The binder covers a surface of helices, strands and loops on an ankyrin repeat domain-containing protein from Flavobacteriaceae. Exposed aromatic rings run across this surface, with a lysine-rich stretch of the target's C-terminal tail along one side.

Target sequence: MDRRKFVEKSILFSCSVAVLSSCKATNSLTAEFVKNPLDIEITREFVYYAHSDLTMVKQLFNKFPHIINSTVDWGDGDFESALGAASHVGNEGIANYLIEQGARSDIFTMAMLGLTDNVINYLEKFPDTINCIGPHGYTLLHHSEIGVKSQDLSNYLINKGLKDKFIKTFKK

The binder is a nanobody, and it starts as: QVQLQESGGGLVQAGGSLRLSCAVSGITVSDNHMYWYRQAPGKQRELVAIIVYNGLTFYADSAKGRFTISRDNTKNTVYLQMDNLKPEDTAVYYCNALSQSDEYWGQGTQVTVSS

Folding the sequences together gives this model.
């Protein structure tokens, strides 16, 4: 058996602790290239608490530092990272904490934190990004109007034709 | 026009329960993001709970485990079930709706929790 094909044909199970999906999942080889993903319940809790519970965010991060960029699909592709959760509710304290711990920032977080020139410079380079969809359908306009509330950014977005604060793209 | 009308507030003893209602007209609660906020005297208004258009719910730390946001789409109404109430829950509670382009607020309902 080719070692590359083992990884290709797998399966969900047995690699080093990896999960295998076919009857080959019980074979004796452990794929050294696959590691167990973080517990989905822990990553989901981290994203959930990032909306409003800084104490739990700190506790979970201290115990599991690798969850910092946890991202949950709430269904139908409604993806939300912990930082994204803090951002769409306007929680500057949790957002700043997560960034200081190394969370990947994005344009929605920058809009919520009032980083107006950064967002505008990005949109001047990548204009189609103005139509990007955040968690639960929240737009850049929503993020510009919560948290720091940069009026200059909100005006820029409106002048570029963005009038919706959220877009219904995910199934109910 | 869009109207949000809260009801169900009042005086309750600590440990008790209340259910707030927000009757909504002019928009459909299941098509929009719906919120409960509260404001205690001398404090800034704070988020209590969210139900987004696709049905997900999120809670402030102070509300988690005690409060439940829900909606009845046939009555076009949003609820906040508040259990195990504490004196620090005393506030005016506001219903809030984010439609696609606009935001709407109710006038609020007073909740007073006595010790």
């Amino acid at each position: 058996m080719d070692r590359r094909k083992f990884v290709e044909k797998s399966i969900l199970f047995s690699c080093s602790v990896a999960v295998l999906s076919s009857c080959k999942a019980t074979n004796s080889l452990t794929a050294e290239f696959v590691k167990n993903p973080l517990d989905i319940e822990i990553t989901r809790e981290f994203v959930y608490y990032a909306h409003s519970d800084l104490t739990m965010v700190k506790q979970l991060f201290n115990k599991f530092p690798h969850i910092i960029n946890s991202t949950v699909d709430w269904g139908d592709g409604d993806f939300e990272s912990a930082l994204g959760a803090a951002s769409h509710v306007g929680n500057e304290g949790i957002a700043n904490y997560l960034i200081e711990q190394g969370a990947r920032s994005d344009i929605f977080t920058m809009a919520m934190l009032g980083l107006t020139d950064n967002v505008i410079n990005y949109l001047e380079k990548f204009p189609d990004t103005i139509n990007c969809i955040g968690p639960h359908g929240y737009t850049l306009l929503h993020h510009s109007e919560i948290g720091v509330k940069s009026q200059d950014l909100s005006n820029y977005l409106i002048n570029k034709g963005l009038k919706d604060k959220f877009i219904k793209t995910f199934k109910k | 026009q869009v109207q949000l009308q809260e009801s169900g507030g009042g005086l309750v003893q600590a440990g008790g329960s209340l259910r707030l209602s927000c009757a909504v007209s002019g928009i459909t609660v299941s098509d929009n993001h719906m919120y409960w906020y509260r404001q205690a005297p001398g404090k800034q208004r704070e988020l209590v709970a969210i139900i987004v258009y696709n049905g997900l719910t999120f809670y402030a730390d102070s509300a988690k485990g005690r409060f439940t946001i829900s909606r009845d789409n046939t009555k076009n109404t949003v609820y906040l079930q508040m259990d195990n109430l504490k004196p620090e829950d005393t506030a005016v509670y506001y219903c809030n709706a984010l439609s696609q382009s606009d935001e709407y607020w109710g006038q609020g309902t007073q909740v007073t929790v006595s010790s």

Numbering runs sequentially along each chain, without an antibody scheme. Every structure and binding effect described here is inferred by computation, not observed.

At the outset, the binder's CDR2 and nearby framework lie against the target's Tyr48, His51 and Trp74, while CDR1 and CDR3 meet its Tyr138 and the tail around Phe166. Each variant is compared with the template, meaning the best design so far.

## Position 30

S30K, in CDR1, ranks about the same, and the template stays. The binder's Ser30 makes a backbone hydrogen bond to the target's Lys172, whereas lysine finds no stable partner. Binder Asp31 and Tyr53 also let go of Lys172, which suggests that holding the very end of the tail matters little.

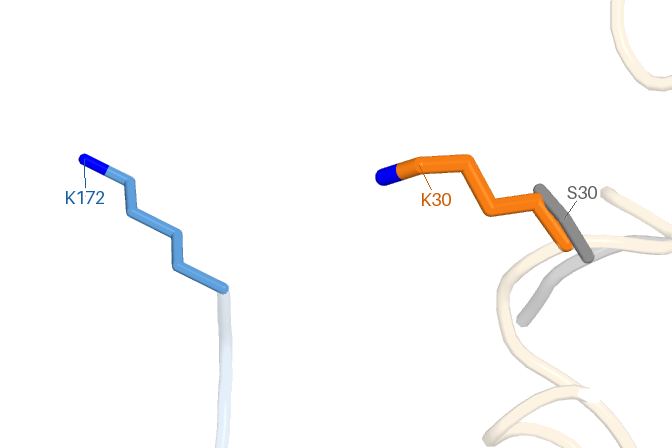
S30K beside the target's Lys172, with the old side chain gray, the new one orange and target residues blue. Each close-up shows one of several predicted models, with close polar atoms joined by dashes; some don't hold up in repeat predictions, and the text doesn't count them.

## Position 52

With V52F, in CDR2, predicted affinity is higher, and this variant becomes the template. Valine touches only the target's His136, but phenylalanine reaches His88 and Tyr138 as well. The larger ring probably fills space among these aromatics that valine leaves open. Nearby, the backbone hydrogen bond from binder Tyr59 moves from the target's Ser52 to Tyr48.

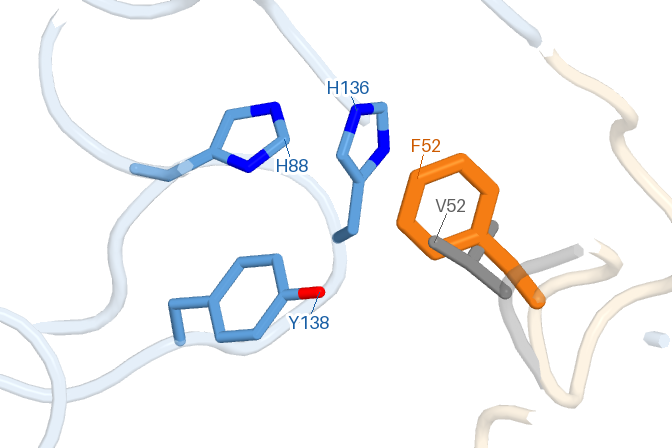
V52F with the target's His88, His136 and Tyr138.

## Position 33

H33I, in CDR1, ranks far worse and is dropped. The binder's histidine hydrogen-bonds to the backbone of target His136 and lies against His136, Tyr138 and Phe166. With isoleucine, the model cannot place the binder reliably. The likely explanation is that this site needs a flat ring with a polar edge, and a branched hydrocarbon offers neither.

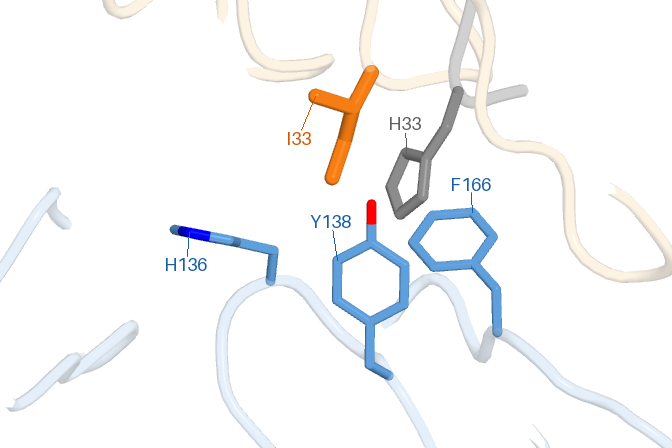
H33I with the target's His136, Tyr138 and Phe166.

## Positions 54 and 100

N54S in CDR2 and Q100E in CDR3 together give lower predicted affinity, so neither is kept. The binder's Asn54 only grazes the target's Asp78 and tail, and serine makes no lasting contact. Glu100 keeps the backbone pairing with target Lys165, but trades the pairing with Phe166 for simple packing. Either loss could contribute.

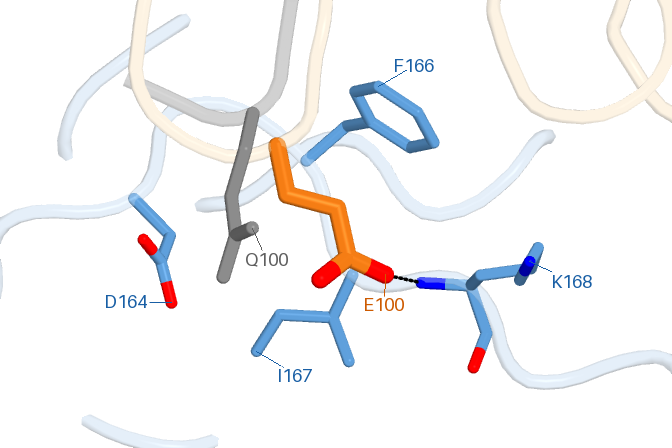
Q100E with the target's Asp164, Phe166, Ile167 and Lys168.

## Position 59

Y59H, in CDR2, makes the design more likely to bind, by the model, and is carried forward. Both residues hydrogen-bond to the target's Tyr48 through their backbone, so the local contacts do not explain the gain. Framework Leu47 of the binder now rests on target Val89, perhaps reflecting a small change in how the nanobody sits.

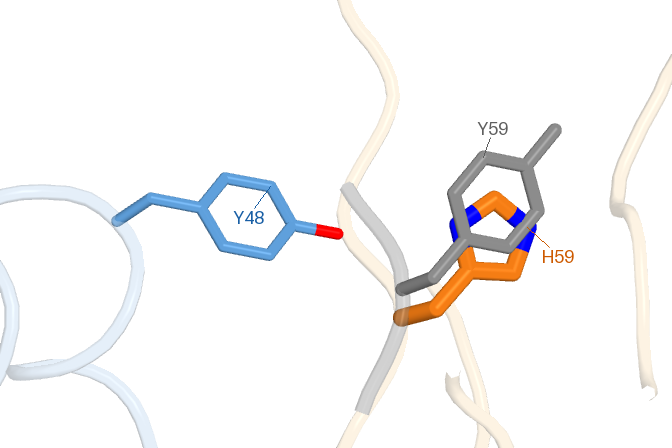
Y59H beside the target's Tyr48.

## Positions 98 and 103

The CDR3 pair L98K and E103Q ranks far worse, leaving the template unchanged. The binder's Leu98 nestles against the target's Tyr138, Lys165 and Phe166, whereas lysine only brushes Phe166. Gln103 loses the glutamate's faint contact with Lys165, and binder His33 stops packing against His136. Replacing a hydrophobic contact with a positive charge beside Lys165 is a plausible cause, though the two edits are not separated.

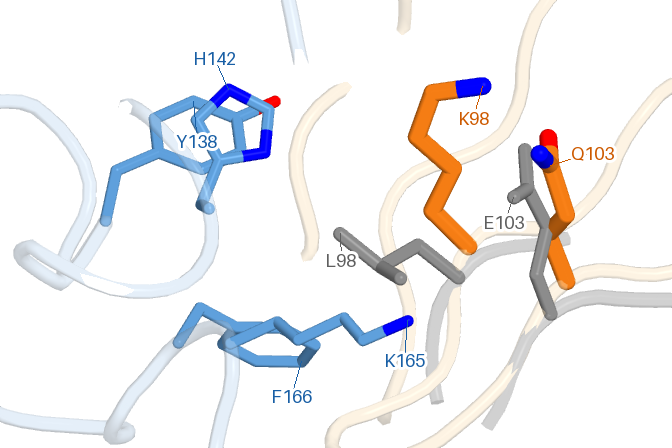
L98K and E103Q with the target's Tyr138, His142, Lys165 and Phe166.

## Positions 32 and 54

Combining N32A in CDR1 with N54D in CDR2 raises predicted affinity, and both enter the template. Binder residue 32 hardly meets the target's Phe166 in either form. Asn54, which in the outgoing template hydrogen-bonds to target Asp78 and touches Lys172, gives way to an aspartate near Asp78's like charge. Binder Gln100 gains a hydrogen bond to the Phe166 backbone, while Ser30 and Asp31 release Lys172. These contacts do not readily account for the improvement, and neither edit can be credited alone.

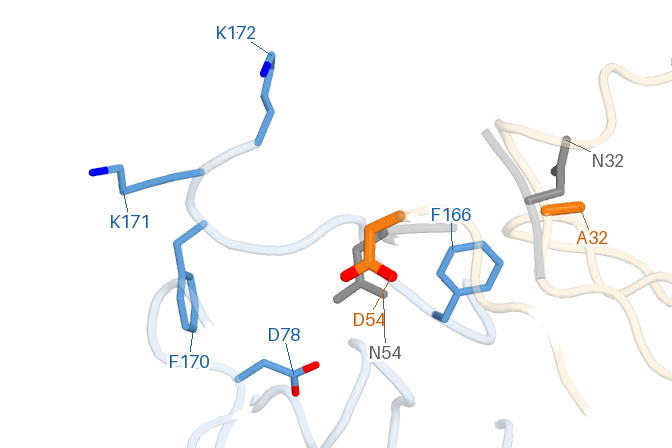
N54D and N32A with the target's Asp78, Phe166, Phe170, Lys171 and Lys172.

## Position 30 again

S30D leaves predicted affinity essentially unchanged and is not adopted. The binder's Ser30 now has no regular partner, and aspartate only skims the target's Lys168. With either charge tolerated, this position seems to lie at the edge of the interface.

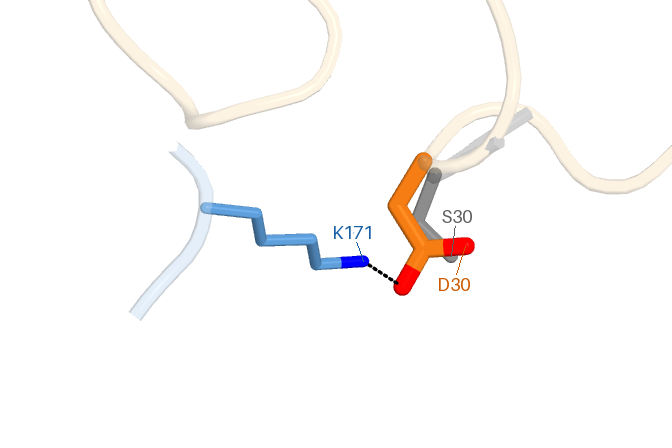
S30D with the target's Lys171.

## Position 56

L56I, in CDR2, ranks level with the template, which keeps its leucine. Both isomers lean on the target's Trp74, whose broad ring apparently accepts either shape. A new backbone hydrogen bond from binder Asp54 to target Lys172 brings no evident benefit.

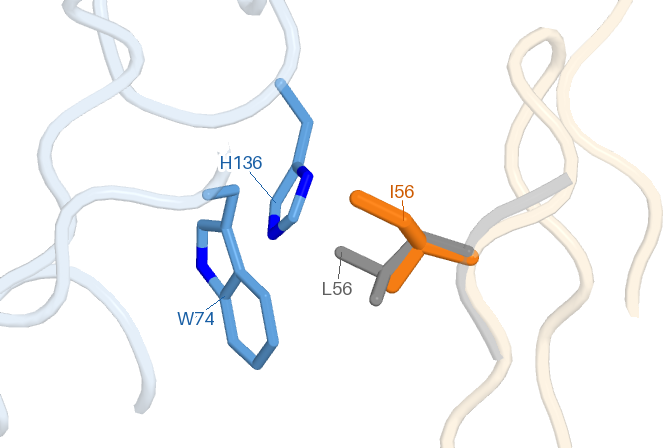
L56I with the target's Trp74 and His136.

## Position 58

After F58N, in CDR2, the design is about as likely to bind, by the model, and phenylalanine stays. The binder's ring sits against the target's Tyr48 and His51. Asparagine keeps both contacts and adds hydrogen bonds to His51 and the Tyr48 backbone, which may make up for its smaller surface.

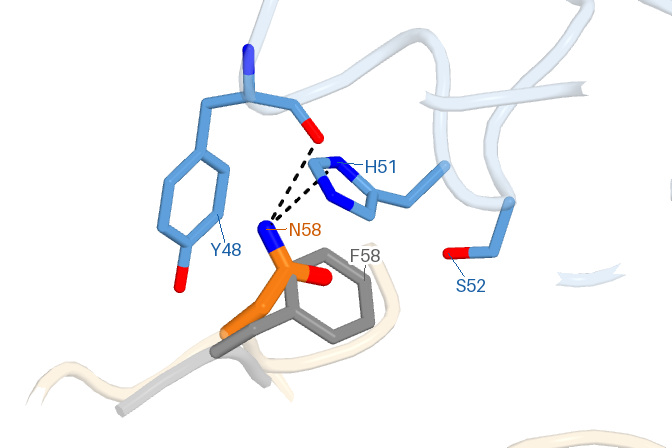
F58N with the target's Tyr48, His51 and Ser52.

## Position 100

Q100Y makes no real difference to the ranking and is set aside. The binder's Gln100 pairs its backbone with the target's Lys165 and Phe166, with a further hydrogen bond to the Phe166 backbone. Tyrosine retains the Lys165 pairing and lies against Phe166 and Lys168, seemingly an even exchange of hydrogen bonds for packing.

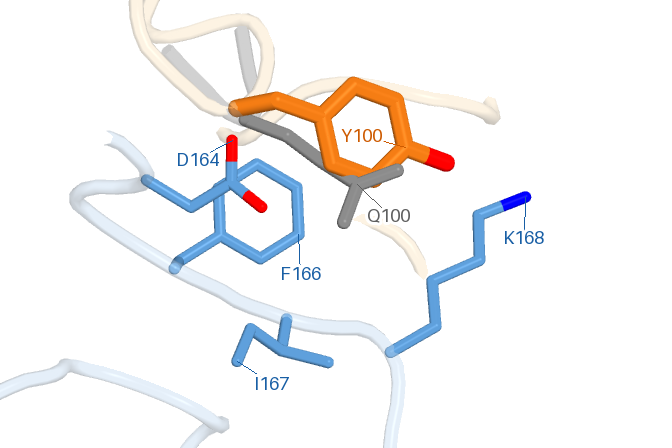
Q100Y with the target's Asp164, Phe166, Ile167 and Lys168.

## Positions 99 and 100

With S99E and Q100E in CDR3, predicted affinity holds steady, as does the template. Binder residue 99 only grazes the target's Phe166 either way. Glu100 loses glutamine's extra hydrogen bond but keeps both backbone pairings. Its tolerance here hints that N54S caused the earlier decline, although both the template and the accompanying edit differ.

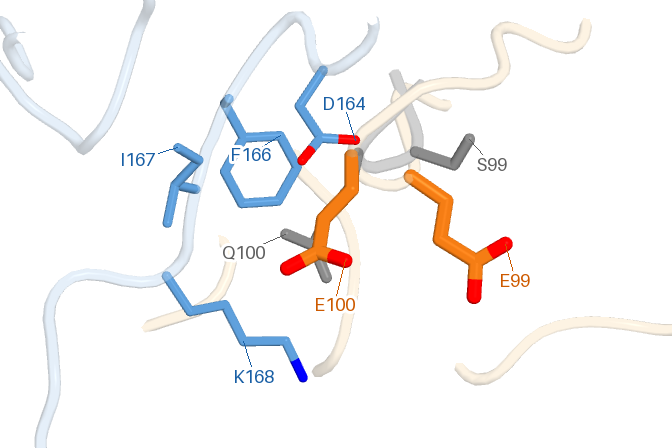
Q100E and S99E with the target's Asp164, Phe166, Ile167 and Lys168.

## Position 59 again

H59Y restores the starting residue and ranks worse, so histidine remains. The binder's backbone hydrogen bond to target Tyr48 survives the swap. The preference for histidine thus holds in two backgrounds, without a direct contact to explain it.

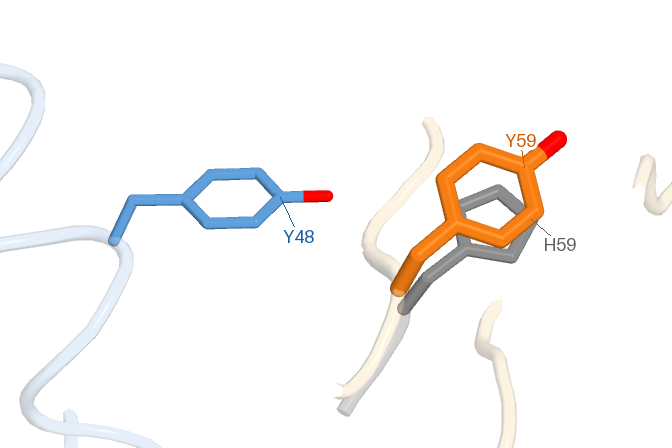
H59Y beside the target's Tyr48.

## Positions 58 and 101

F58G in CDR2 with S101D in CDR3 is far less likely to bind, by the model, and is discarded. In the template, binder Phe58 covers the target's Tyr48 and His51, while Ser101 lightly touches Lys163, Asp164 and Lys165. The variant has no dependable docked arrangement. Glycine removes the side chain and may loosen CDR2, and aspartate could repel Asp164, so the cause remains open.

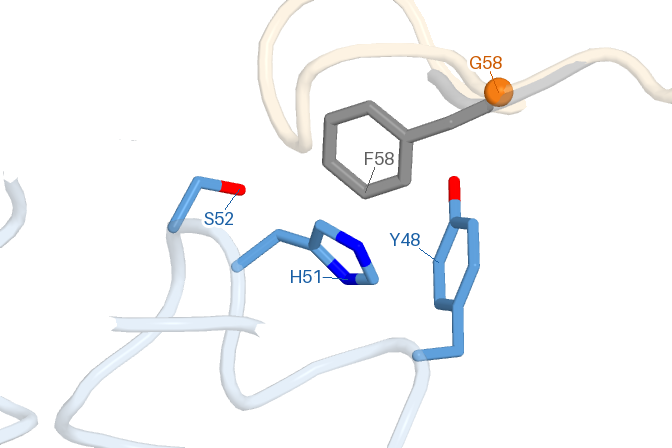
F58G with the target's Tyr48, His51 and Ser52.

## Position 58 again

F58P ranks on a par with the template and is not taken up. Proline leaves the target's Tyr48 and His51 to rest on Trp74. Binder Ala60 gains a backbone hydrogen bond to target Ser52, Asp61 moves off the like-charged Asp53, and Lys64 loses Tyr48. This region appears able to rearrange, and position 58 need not be aromatic.

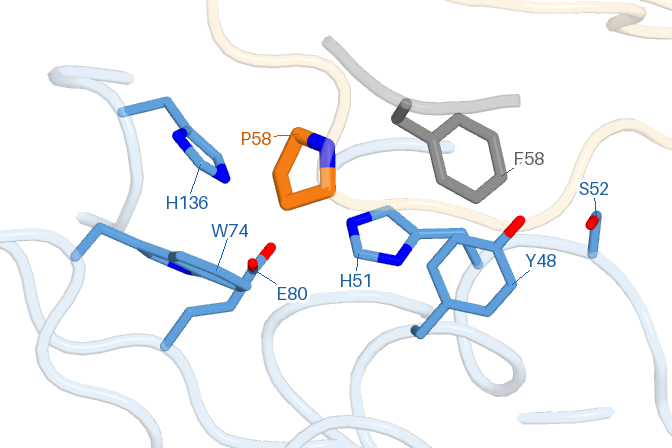
F58P with the target's Tyr48, His51, Ser52, Trp74, Glu80 and His136.

## Position 98

L98D lowers predicted affinity, and leucine is retained. The binder's aspartate forms a salt bridge with the target's Lys165 but gives up the packing against Tyr138 and Phe166. Taken with the lysine variant, this suggests that hydrophobic contact is worth more here than either charge.

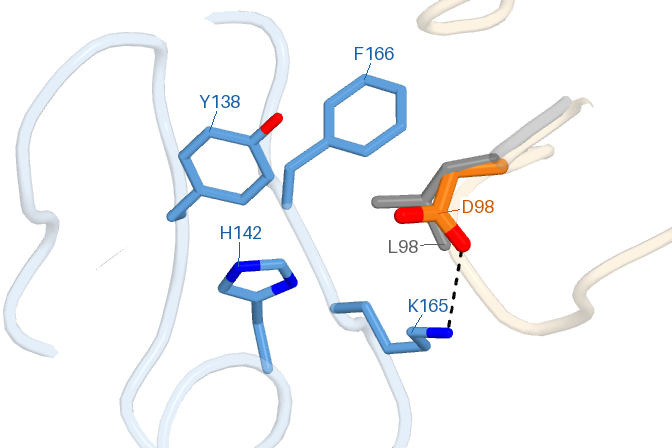
L98D with the target's Tyr138, His142, Lys165 and Phe166.

## The resulting design

The best design carries N32A, V52F, N54D and Y59H. It ranks far better than the start, with moderate confidence in its predicted interface.

Final sequence: QVQLQESGGGLVQAGGSLRLSCAVSGITVSDAHMYWYRQAPGKQRELVAIIFYDGLTFHADSAKGRFTISRDNTKNTVYLQMDNLKPEDTAVYYCNALSQSDEYWGQGTQVTVSS

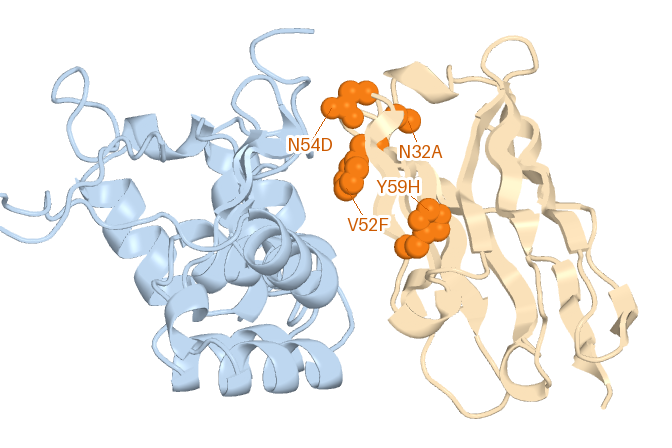
The final complex, with the target pale blue, the binder pale orange and side chains that differ from the start as orange spheres.

The predictions favor a binder that fits closely around the target's His136, Tyr138 and Phe166. That means an aromatic ring at binder position 52, reaching His88 too, a hydrogen-bonding histidine at 33 and a hydrophobic leucine at 98. Binder Tyr35 and Tyr53 also contact Tyr138 and the tail, respectively, but are untested. Histidine is preferred to tyrosine at 59, and Ala32 with Asp54 is favored as a pair.

There is more freedom elsewhere. Position 100 pairs with the target's tail through its backbone and accepts varied side chains, 56 takes leucine or isoleucine against Trp74, 58 takes phenylalanine, asparagine or proline, and 30 takes either charge. The predictions argue against isoleucine at 33, a charge at 98, and the combinations of Ser54 with Glu100 and Gly58 with Asp101. In these models, contacts with the target's terminal Lys172 appear dispensable, while packing on its central aromatics is worth preserving.